User: The target is a cysteine methyltransferase from Microbulbifer.

Target sequence: MLTAICQVLARIPVGHVITYGDLAAMAGYPRAARRAGQALRQLPADTTLPWHRVINAQGRISVPEPAAGRQRERLEQEGVIAIGGRIDLARFRWQP

Starting nanobody sequence: QVQLQESGGGLVQAGGSLRLSCAASGSNFIMVLTGWYRQAPGKQRELLASIARGGITFYADSVKDRFTISRDNAKNTVYLQINSLKPEDTAVYYCNSFIRSSSSEIAEYWGQGTQVTVSS

Predicted structure:
Amino acid sequence: MLTAICQVLARIPVGHVITYGDLAAMAGYPRAARRAGQALRQLPADTTLPWHRVINAQGRISVPEPAAGRQRERLEQEGVIAIGGRIDLARFRWQP
Amino acid sequence: QVQLQESGGGLVQAGGSLRLSCAASGSNFIMVLTGWYRQAPGKQRELLASIARGGITFYADSVKDRFTISRDNAKNTVYLQINSLKPEDTAVYYCNSFIRSSSSEIAEYWGQGTQVTVSS
């Protein structure tokens, strides 16, 4: 699972996001969004994989602070914005 | 209060070039995502190009080879270089920016627009 998750992560283009459900489905594990989220927590702290481009189905960053702030900042560097804490999935969701 | 001011429009012959500017006035803000749009009479406003806080750019396919977006952070100004202009580029050109002025708030701003007219 983790290898497949990492392969999907590496393909997410700059300035785009996917949901945990998207990540799971693209990795070959449909309906396993919670397991995909758990797999992301196994990544090394110094990973270069773009885990910051994965958000919940409501368009929100769902990790606790201070990681939430770091994720928001990385997304803003790429021009991904949240209004009232919600990222507009119609605008920013990667559709391969 | 942040205001966006476009400039650099005007009348130009086909094949010519213009440089449009979008300057944000005010202090203590960050332009997170800034874009140029255009709207011709009777048409919907269309996105042409955008630039993110980190410098990453996006271009519409229709203008990718002719338009260049750039930024001068010291002046809080975003530029659109528009080259090889055609009569079909005639429109009002608008700047749009999502600006963070506090740790929790981003707001959307639009300029008043600048007219570009391309004669044949």

All structures and binding outcomes here are computed predictions, and none has been measured.

Numbering each chain sequentially, what happens when the nanobody takes V32I, F98G and R100E? Val32 in CDR1 rests against the target's Glu76 and Ile81. In CDR3, Phe98 meets Ile81, Ile83 and Arg91, while Arg100 forms a salt bridge with Glu76.

Reply: Computed binding goes down, so the start remains the working design. Ile32 adds contact with the target's Gly79, but Gly98 only grazes Ile81, and Glu100 puts a negative charge beside Glu76. Lost packing and repulsion could both contribute, though this trial cannot separate the mutations.

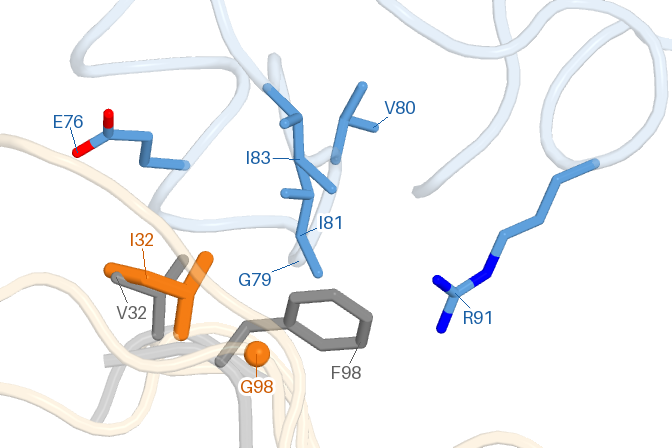
V32I and F98G near the target's Glu76, Ile81, Ile83 and Arg91, with old side chains gray, new ones orange and target residues blue. Throughout, dashed lines are the polar contacts of just the one model drawn; the discussion ignores those that don't recur across predictions.

User: What about G54L in CDR2? Gly54 makes a backbone hydrogen bond with the target's Gln77.

Reply: It is predicted to be very damaging. Leu54 keeps that bond and leans on Gln77, but the nanobody's Arg53 loses its salt bridge to Glu76. A bulky side chain may disturb this loop.

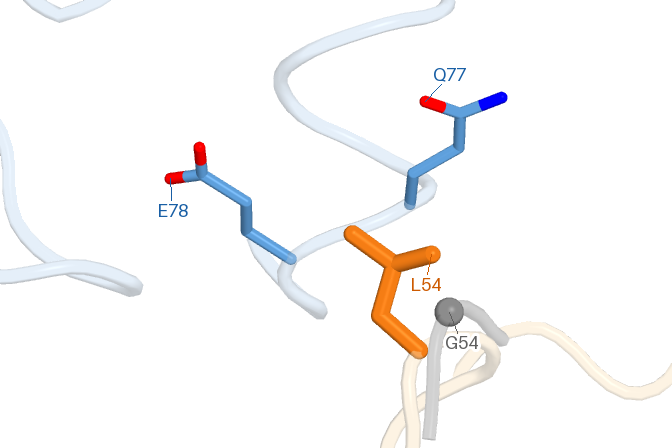
G54L beside the target's Gln77 and Glu78.

User: And V32L, G54S and F98Y together? The old residues touch the target's Glu76 and Ile81, its Gln77, and its Ile81, Ile83 and Arg91, respectively.

Reply: This variant is more likely to bind, by the model, and becomes the working design. Leu32 keeps valine's partners, Ser54 hydrogen-bonds to the Gln77 backbone, and Tyr98 lies against Ile81, Ile83 and Phe92. The nanobody's Leu33 gains Ile81 and Phe92, and its framework Tyr37 hydrogen-bonds to Arg91, although Arg53 gives up its salt bridges. Fuller coverage of the hydrophobic patch may explain the gain, but no single mutation can take the credit.

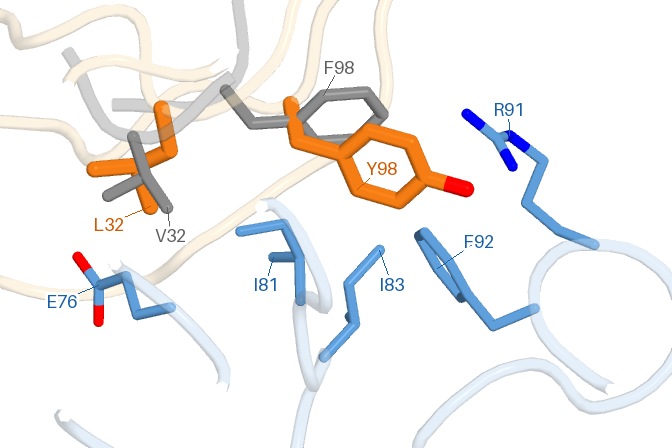
F98Y and V32L with the target's Glu76, Ile81, Ile83, Arg91 and Phe92.

User: How does I106L fare? Ile106 in CDR3 sits against the target's Ile81.

Reply: Computed binding drops sharply. Leu106 touches both Ile81 and Ile83, yet the nanobody's Leu33, Tyr37 and Phe58 lose the target's Phe92, Arg91 and His16, respectively. Moving the side chain's branch point outward may nudge the whole interface.

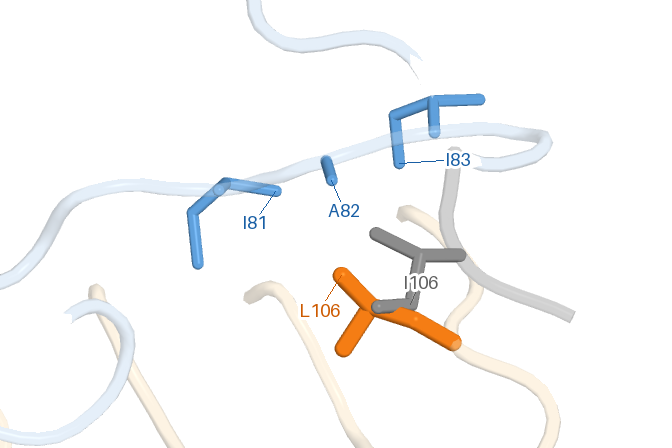
I106L next to the target's Ile81, Ala82 and Ile83.

User: Tyr98 covers the target's Ile81, Ile83 and Phe92. What does Y98W do?

Reply: It makes the nanobody far less likely to bind, by the model, and no reliable placement emerges. There are no contacts to interpret, but tryptophan's double ring may be too large for the space.

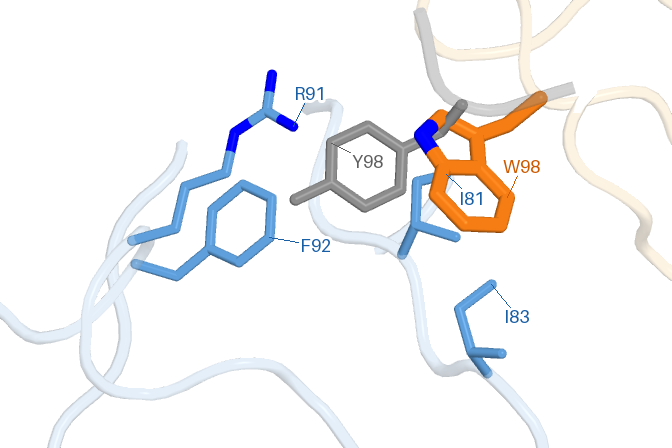
Y98W with the target's Ile81, Ile83, Arg91 and Phe92.

User: Suppose L32S, Y98V and R100K come together. Leu32 touches the target's Glu76 and Ile81, Tyr98 covers the hydrophobic patch, and Arg100 pairs with Glu76.

Reply: The combination is predicted to be severely damaging, and the model cannot settle on a bound arrangement. Serine and valine both offer less nonpolar surface, while lysine keeps the charge with a different geometry. Their separate effects are unknown.

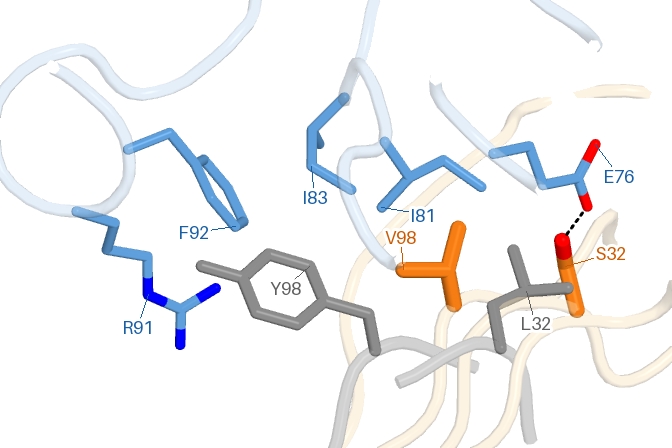
Y98V and L32S with the target's Glu76, Ile81, Ile83 and Phe92.

User: What about Y98N alone, replacing the ring that meets the target's Ile81, Ile83 and Phe92?

Reply: Computed binding goes down a long way. Asn98 reaches only Ile81, and the nanobody's Tyr37 loses its hydrogen bond to Arg91. A short polar side chain probably cannot cover the patch as tyrosine does.

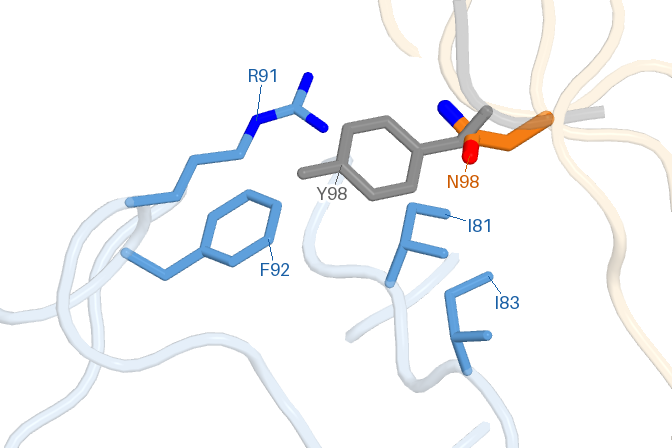
Y98N facing the target's Ile81, Ile83, Arg91 and Phe92.

User: How about S54G, Y98F and I106L? Ser54 bonds to the target's Gln77, Tyr98 meets Ile81, Ile83 and Phe92, and Ile106 touches Ile81.

Reply: By the model, this variant is much less likely to bind. Gly54 still bonds to Gln77 and Leu106 adds Ile83, but Phe98 misses Phe92. The nanobody's Leu33, Tyr37 and Phe58 lose the same contacts as with I106L alone. That mutation could account for the drop, so the trial says little about the two reversions.

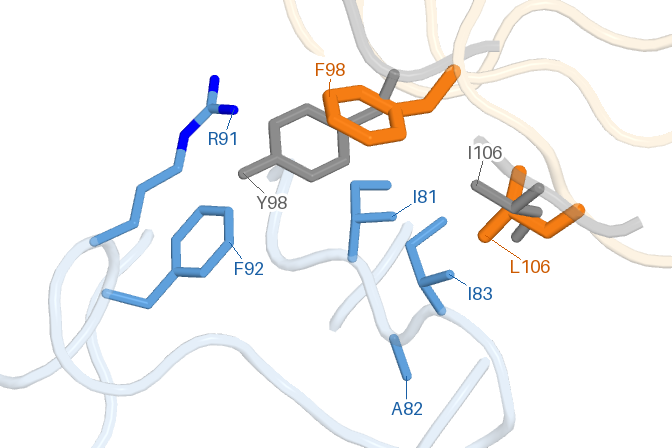
Y98F and I106L with the target's Ile81, Ile83, Arg91 and Phe92.

User: Met31 in CDR1 has no lasting contact with the target. What happens with M31E?

Reply: It is predicted to be advantageous, and Glu31 joins the working design. Glutamate makes no lasting contact either, so the contacts do not explain the gain. An effect on loop shape or overall charge is possible.

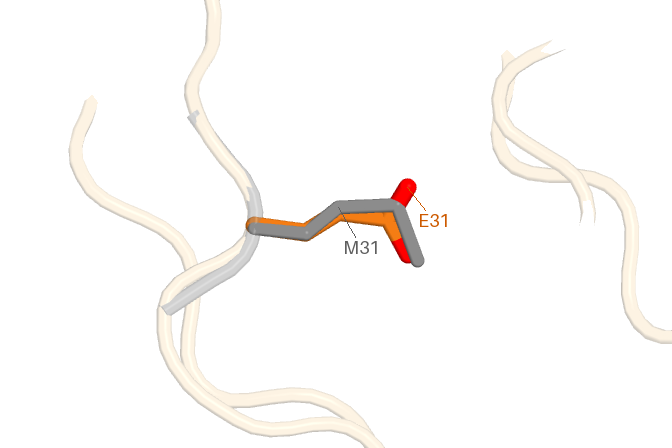
M31E, with no target residue near enough to be drawn.

User: And L32I, where Leu32 rests on the target's Glu76 and Ile81?

Reply: Computed binding falls steeply, and the complex has no dependable predicted arrangement. The two residues are the same size, so shape is the likely cause: isoleucine branches right beside the backbone, and leucine farther out.

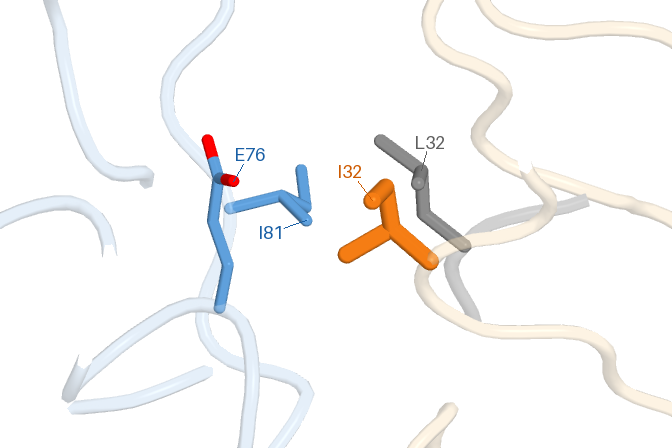
L32I beside the target's Glu76 and Ile81.

User: Phe58 in CDR2 lies against the target's His16. What does F58N do?

Reply: The nanobody becomes more likely to bind, by the model, so Asn58 is carried forward alongside Glu31. It only brushes Val14, Gly15 and His16. A small polar residue may suit this edge better than an aromatic ring, though no new bond accounts for the improvement.

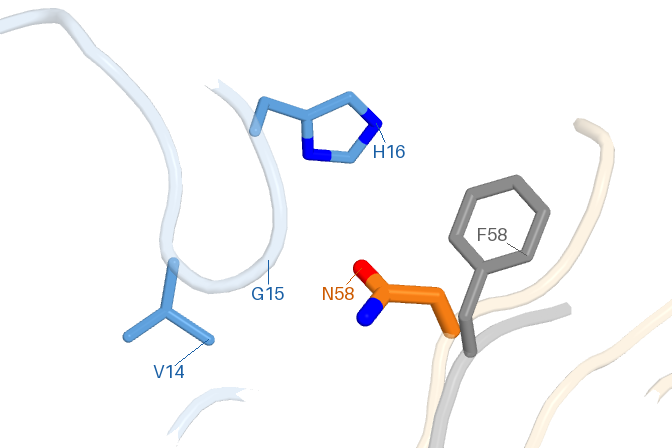
F58N near the target's Val14, Gly15 and His16.

User: What about R100L, at the arginine that forms a salt bridge with the target's Glu76?

Reply: The mutation is predicted to be highly damaging. Leu100 finds no stable partner, and the nanobody's Leu32 also loses Glu76. The charge pair probably helps hold this side of the interface together.

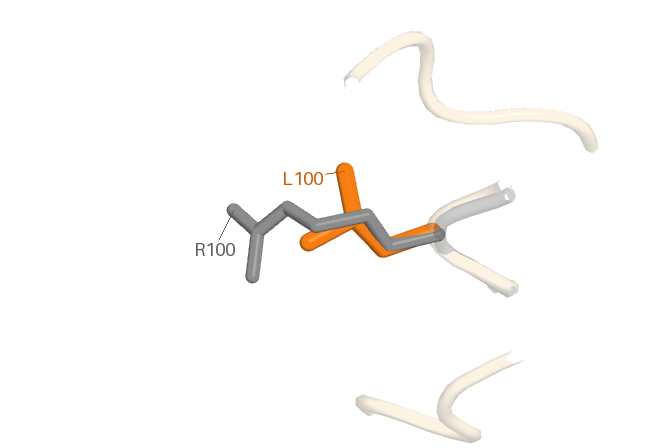
R100L, with the earlier nanobody overlaid on the new pose and no target residue near enough to be drawn.

User: Now consider L33D, Y98G and E108K. Leu33 in CDR1 contacts the target's Gly79, Ile81 and Phe92, Tyr98 meets Ile81, Ile83 and Phe92, and Glu108 in CDR3 grazes Ile83.

Reply: Computed binding goes down heavily, with no trustworthy placement on the target. Putting a charge against the hydrophobic patch and removing the ring that covers it are both plausible causes, but none of these mutations is isolated.

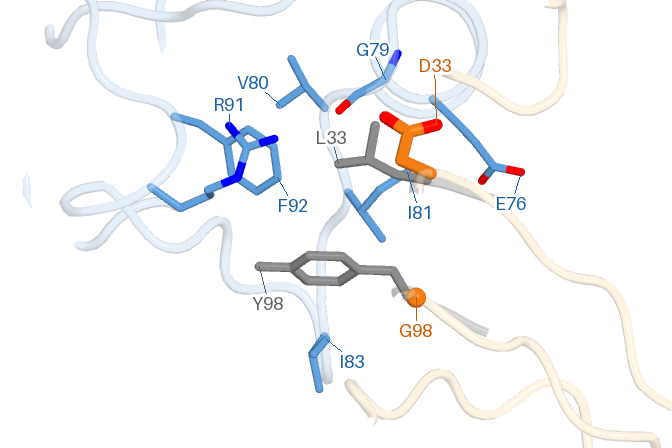
L33D and Y98G overlaid on the earlier design's pose, with the target's Gly79, Ile81, Ile83 and Phe92.

User: And E108I alone, given that Glu108 only skims the target's Ile83?

Reply: It is predicted to be tolerated, with no clear gain, so the working design keeps Glu108. Both Ile108 and the nanobody's Ile106 now settle against Ile83. Extra nonpolar contact at this rim apparently adds little.

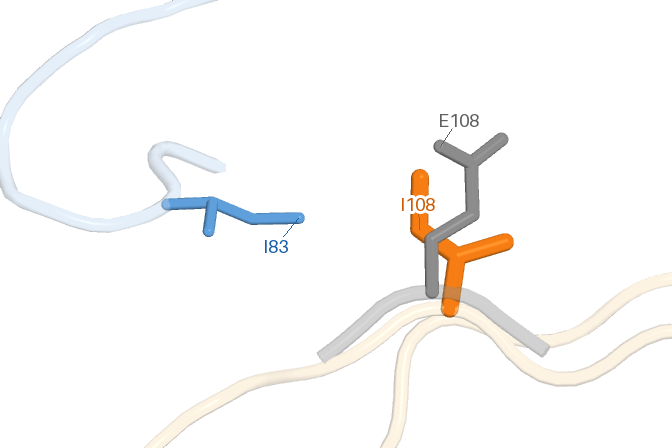
E108I beside the target's Ile83.

User: Ile56 in CDR2 leans on the target's Val14. How does I56D turn out?

Reply: The model makes this variant far less likely to bind. Asp56 still touches Val14, but the nanobody shifts on the target. A carboxylate is a poor partner for valine, and the target's nearby Glu78 may repel it.

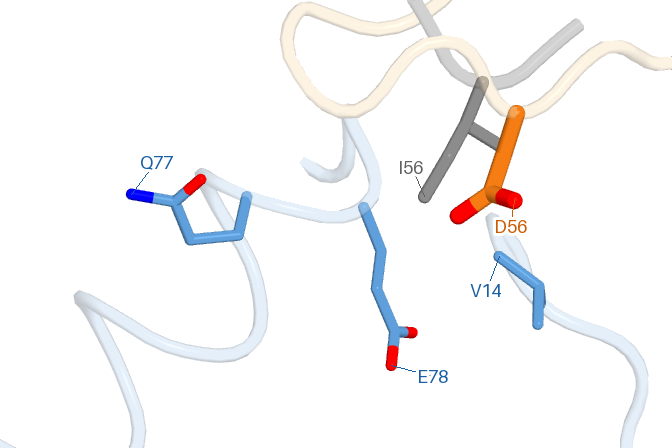
I56D with the target's Val14, Gln77 and Glu78.

User: What does L32I do now that Asn58 is present? Leu32 still contacts the target's Glu76 and Ile81.

Reply: It is again predicted to be strongly damaging. This time a bound arrangement does emerge, with Ile32 keeping both partners, but the nanobody's Tyr98 loses Phe92. The branching at position 32 may affect how neighboring residues sit.

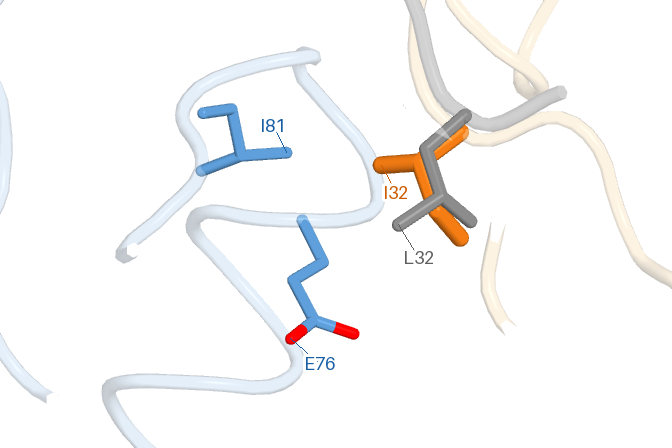
L32I with the target's Glu76 and Ile81.

User: What about I106F, at the isoleucine touching the target's Ile81?

Reply: Computed binding plunges, and the nanobody cannot be placed with any certainty. The ring may be too bulky and, like leucine, it lacks a branch next to the backbone.

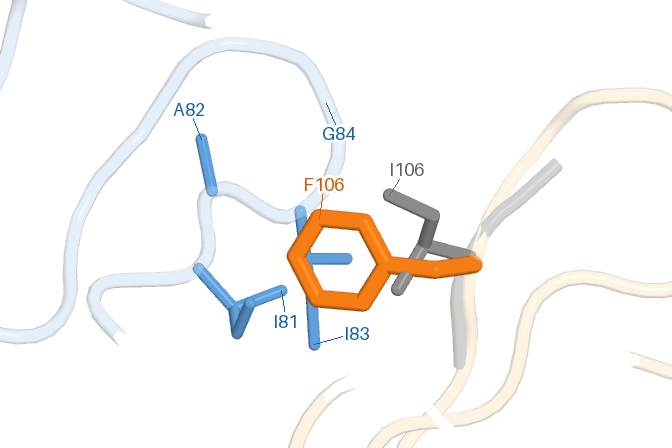
I106F overlaid on the earlier design's pose, with the target's Ile81, Ala82, Ile83 and Gly84.

User: And I106T, changing that same partner of the target's Ile81?

Reply: Computed binding is essentially unchanged, so Ile106 stays. Thr106 only lightly touches Ile81, Ala82 and Ile83. Threonine shares isoleucine's branch beside the backbone, which suggests that shape matters more here than the amount of hydrophobic contact.

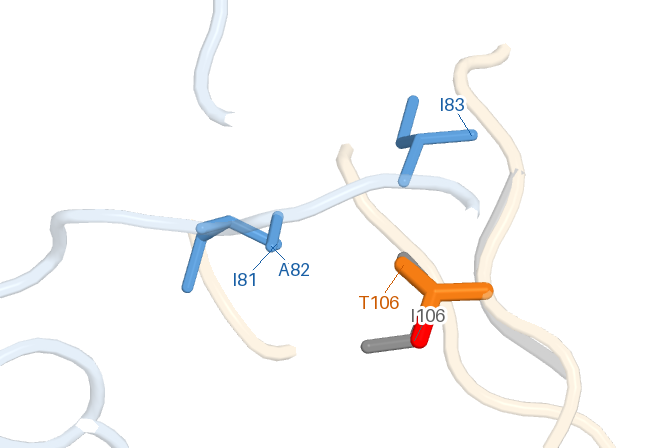
I106T next to the target's Ile81, Ala82 and Ile83.

User: Which design comes out best overall?

Reply: The working design carrying M31E, V32L, G54S, F58N and F98Y does. By the model, it is far more likely to bind than the start, and its interface is predicted with confidence.

Final sequence: QVQLQESGGGLVQAGGSLRLSCAASGSNFIELLTGWYRQAPGKQRELLASIARSGITNYADSVKDRFTISRDNAKNTVYLQINSLKPEDTAVYYCNSYIRSSSSEIAEYWGQGTQVTVSS

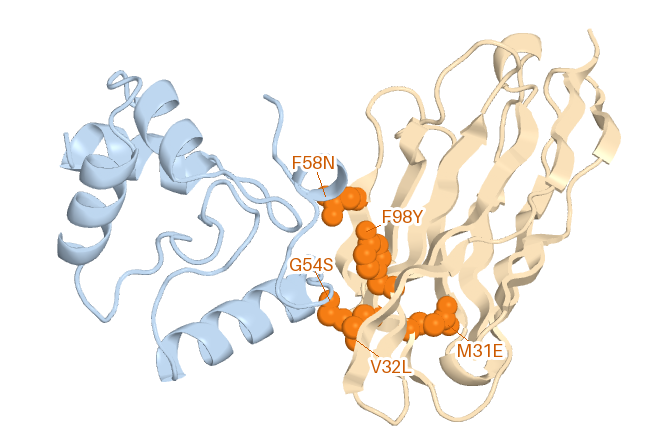
The whole final complex, with the target pale blue, the nanobody pale orange and side chains that differ from the start as orange spheres.

User: What does this target want from a binder?

Reply: The predictions favor well-fitted coverage of the target's Ile81, Ile83 and Phe92, using the nanobody's Leu32, Leu33 and Tyr98, with Ile106 alongside. Position 32 prefers leucine to isoleucine, position 98 prefers tyrosine to tryptophan or asparagine, and position 106 accepts the beta-branched isoleucine or threonine.

Around that core, they favor a positive Arg100 facing the target's Glu76, a hydrophobic Ile56 against Val14, and a small residue such as Ser54 bonding to the Gln77 backbone. The framework's Tyr37 and Leu47 meet the target's Arg91. At the margins, Glu31 and Asn58 help for reasons the contacts leave unclear, and position 108 accepts glutamate or isoleucine.

The modelled results argue against bulk at nanobody position 54, leucine or phenylalanine at 106, an acid at 56, and removing the positive charge at 100. Added contact is not enough on its own, since several mutations touch more of the target while computed binding stays level or falls.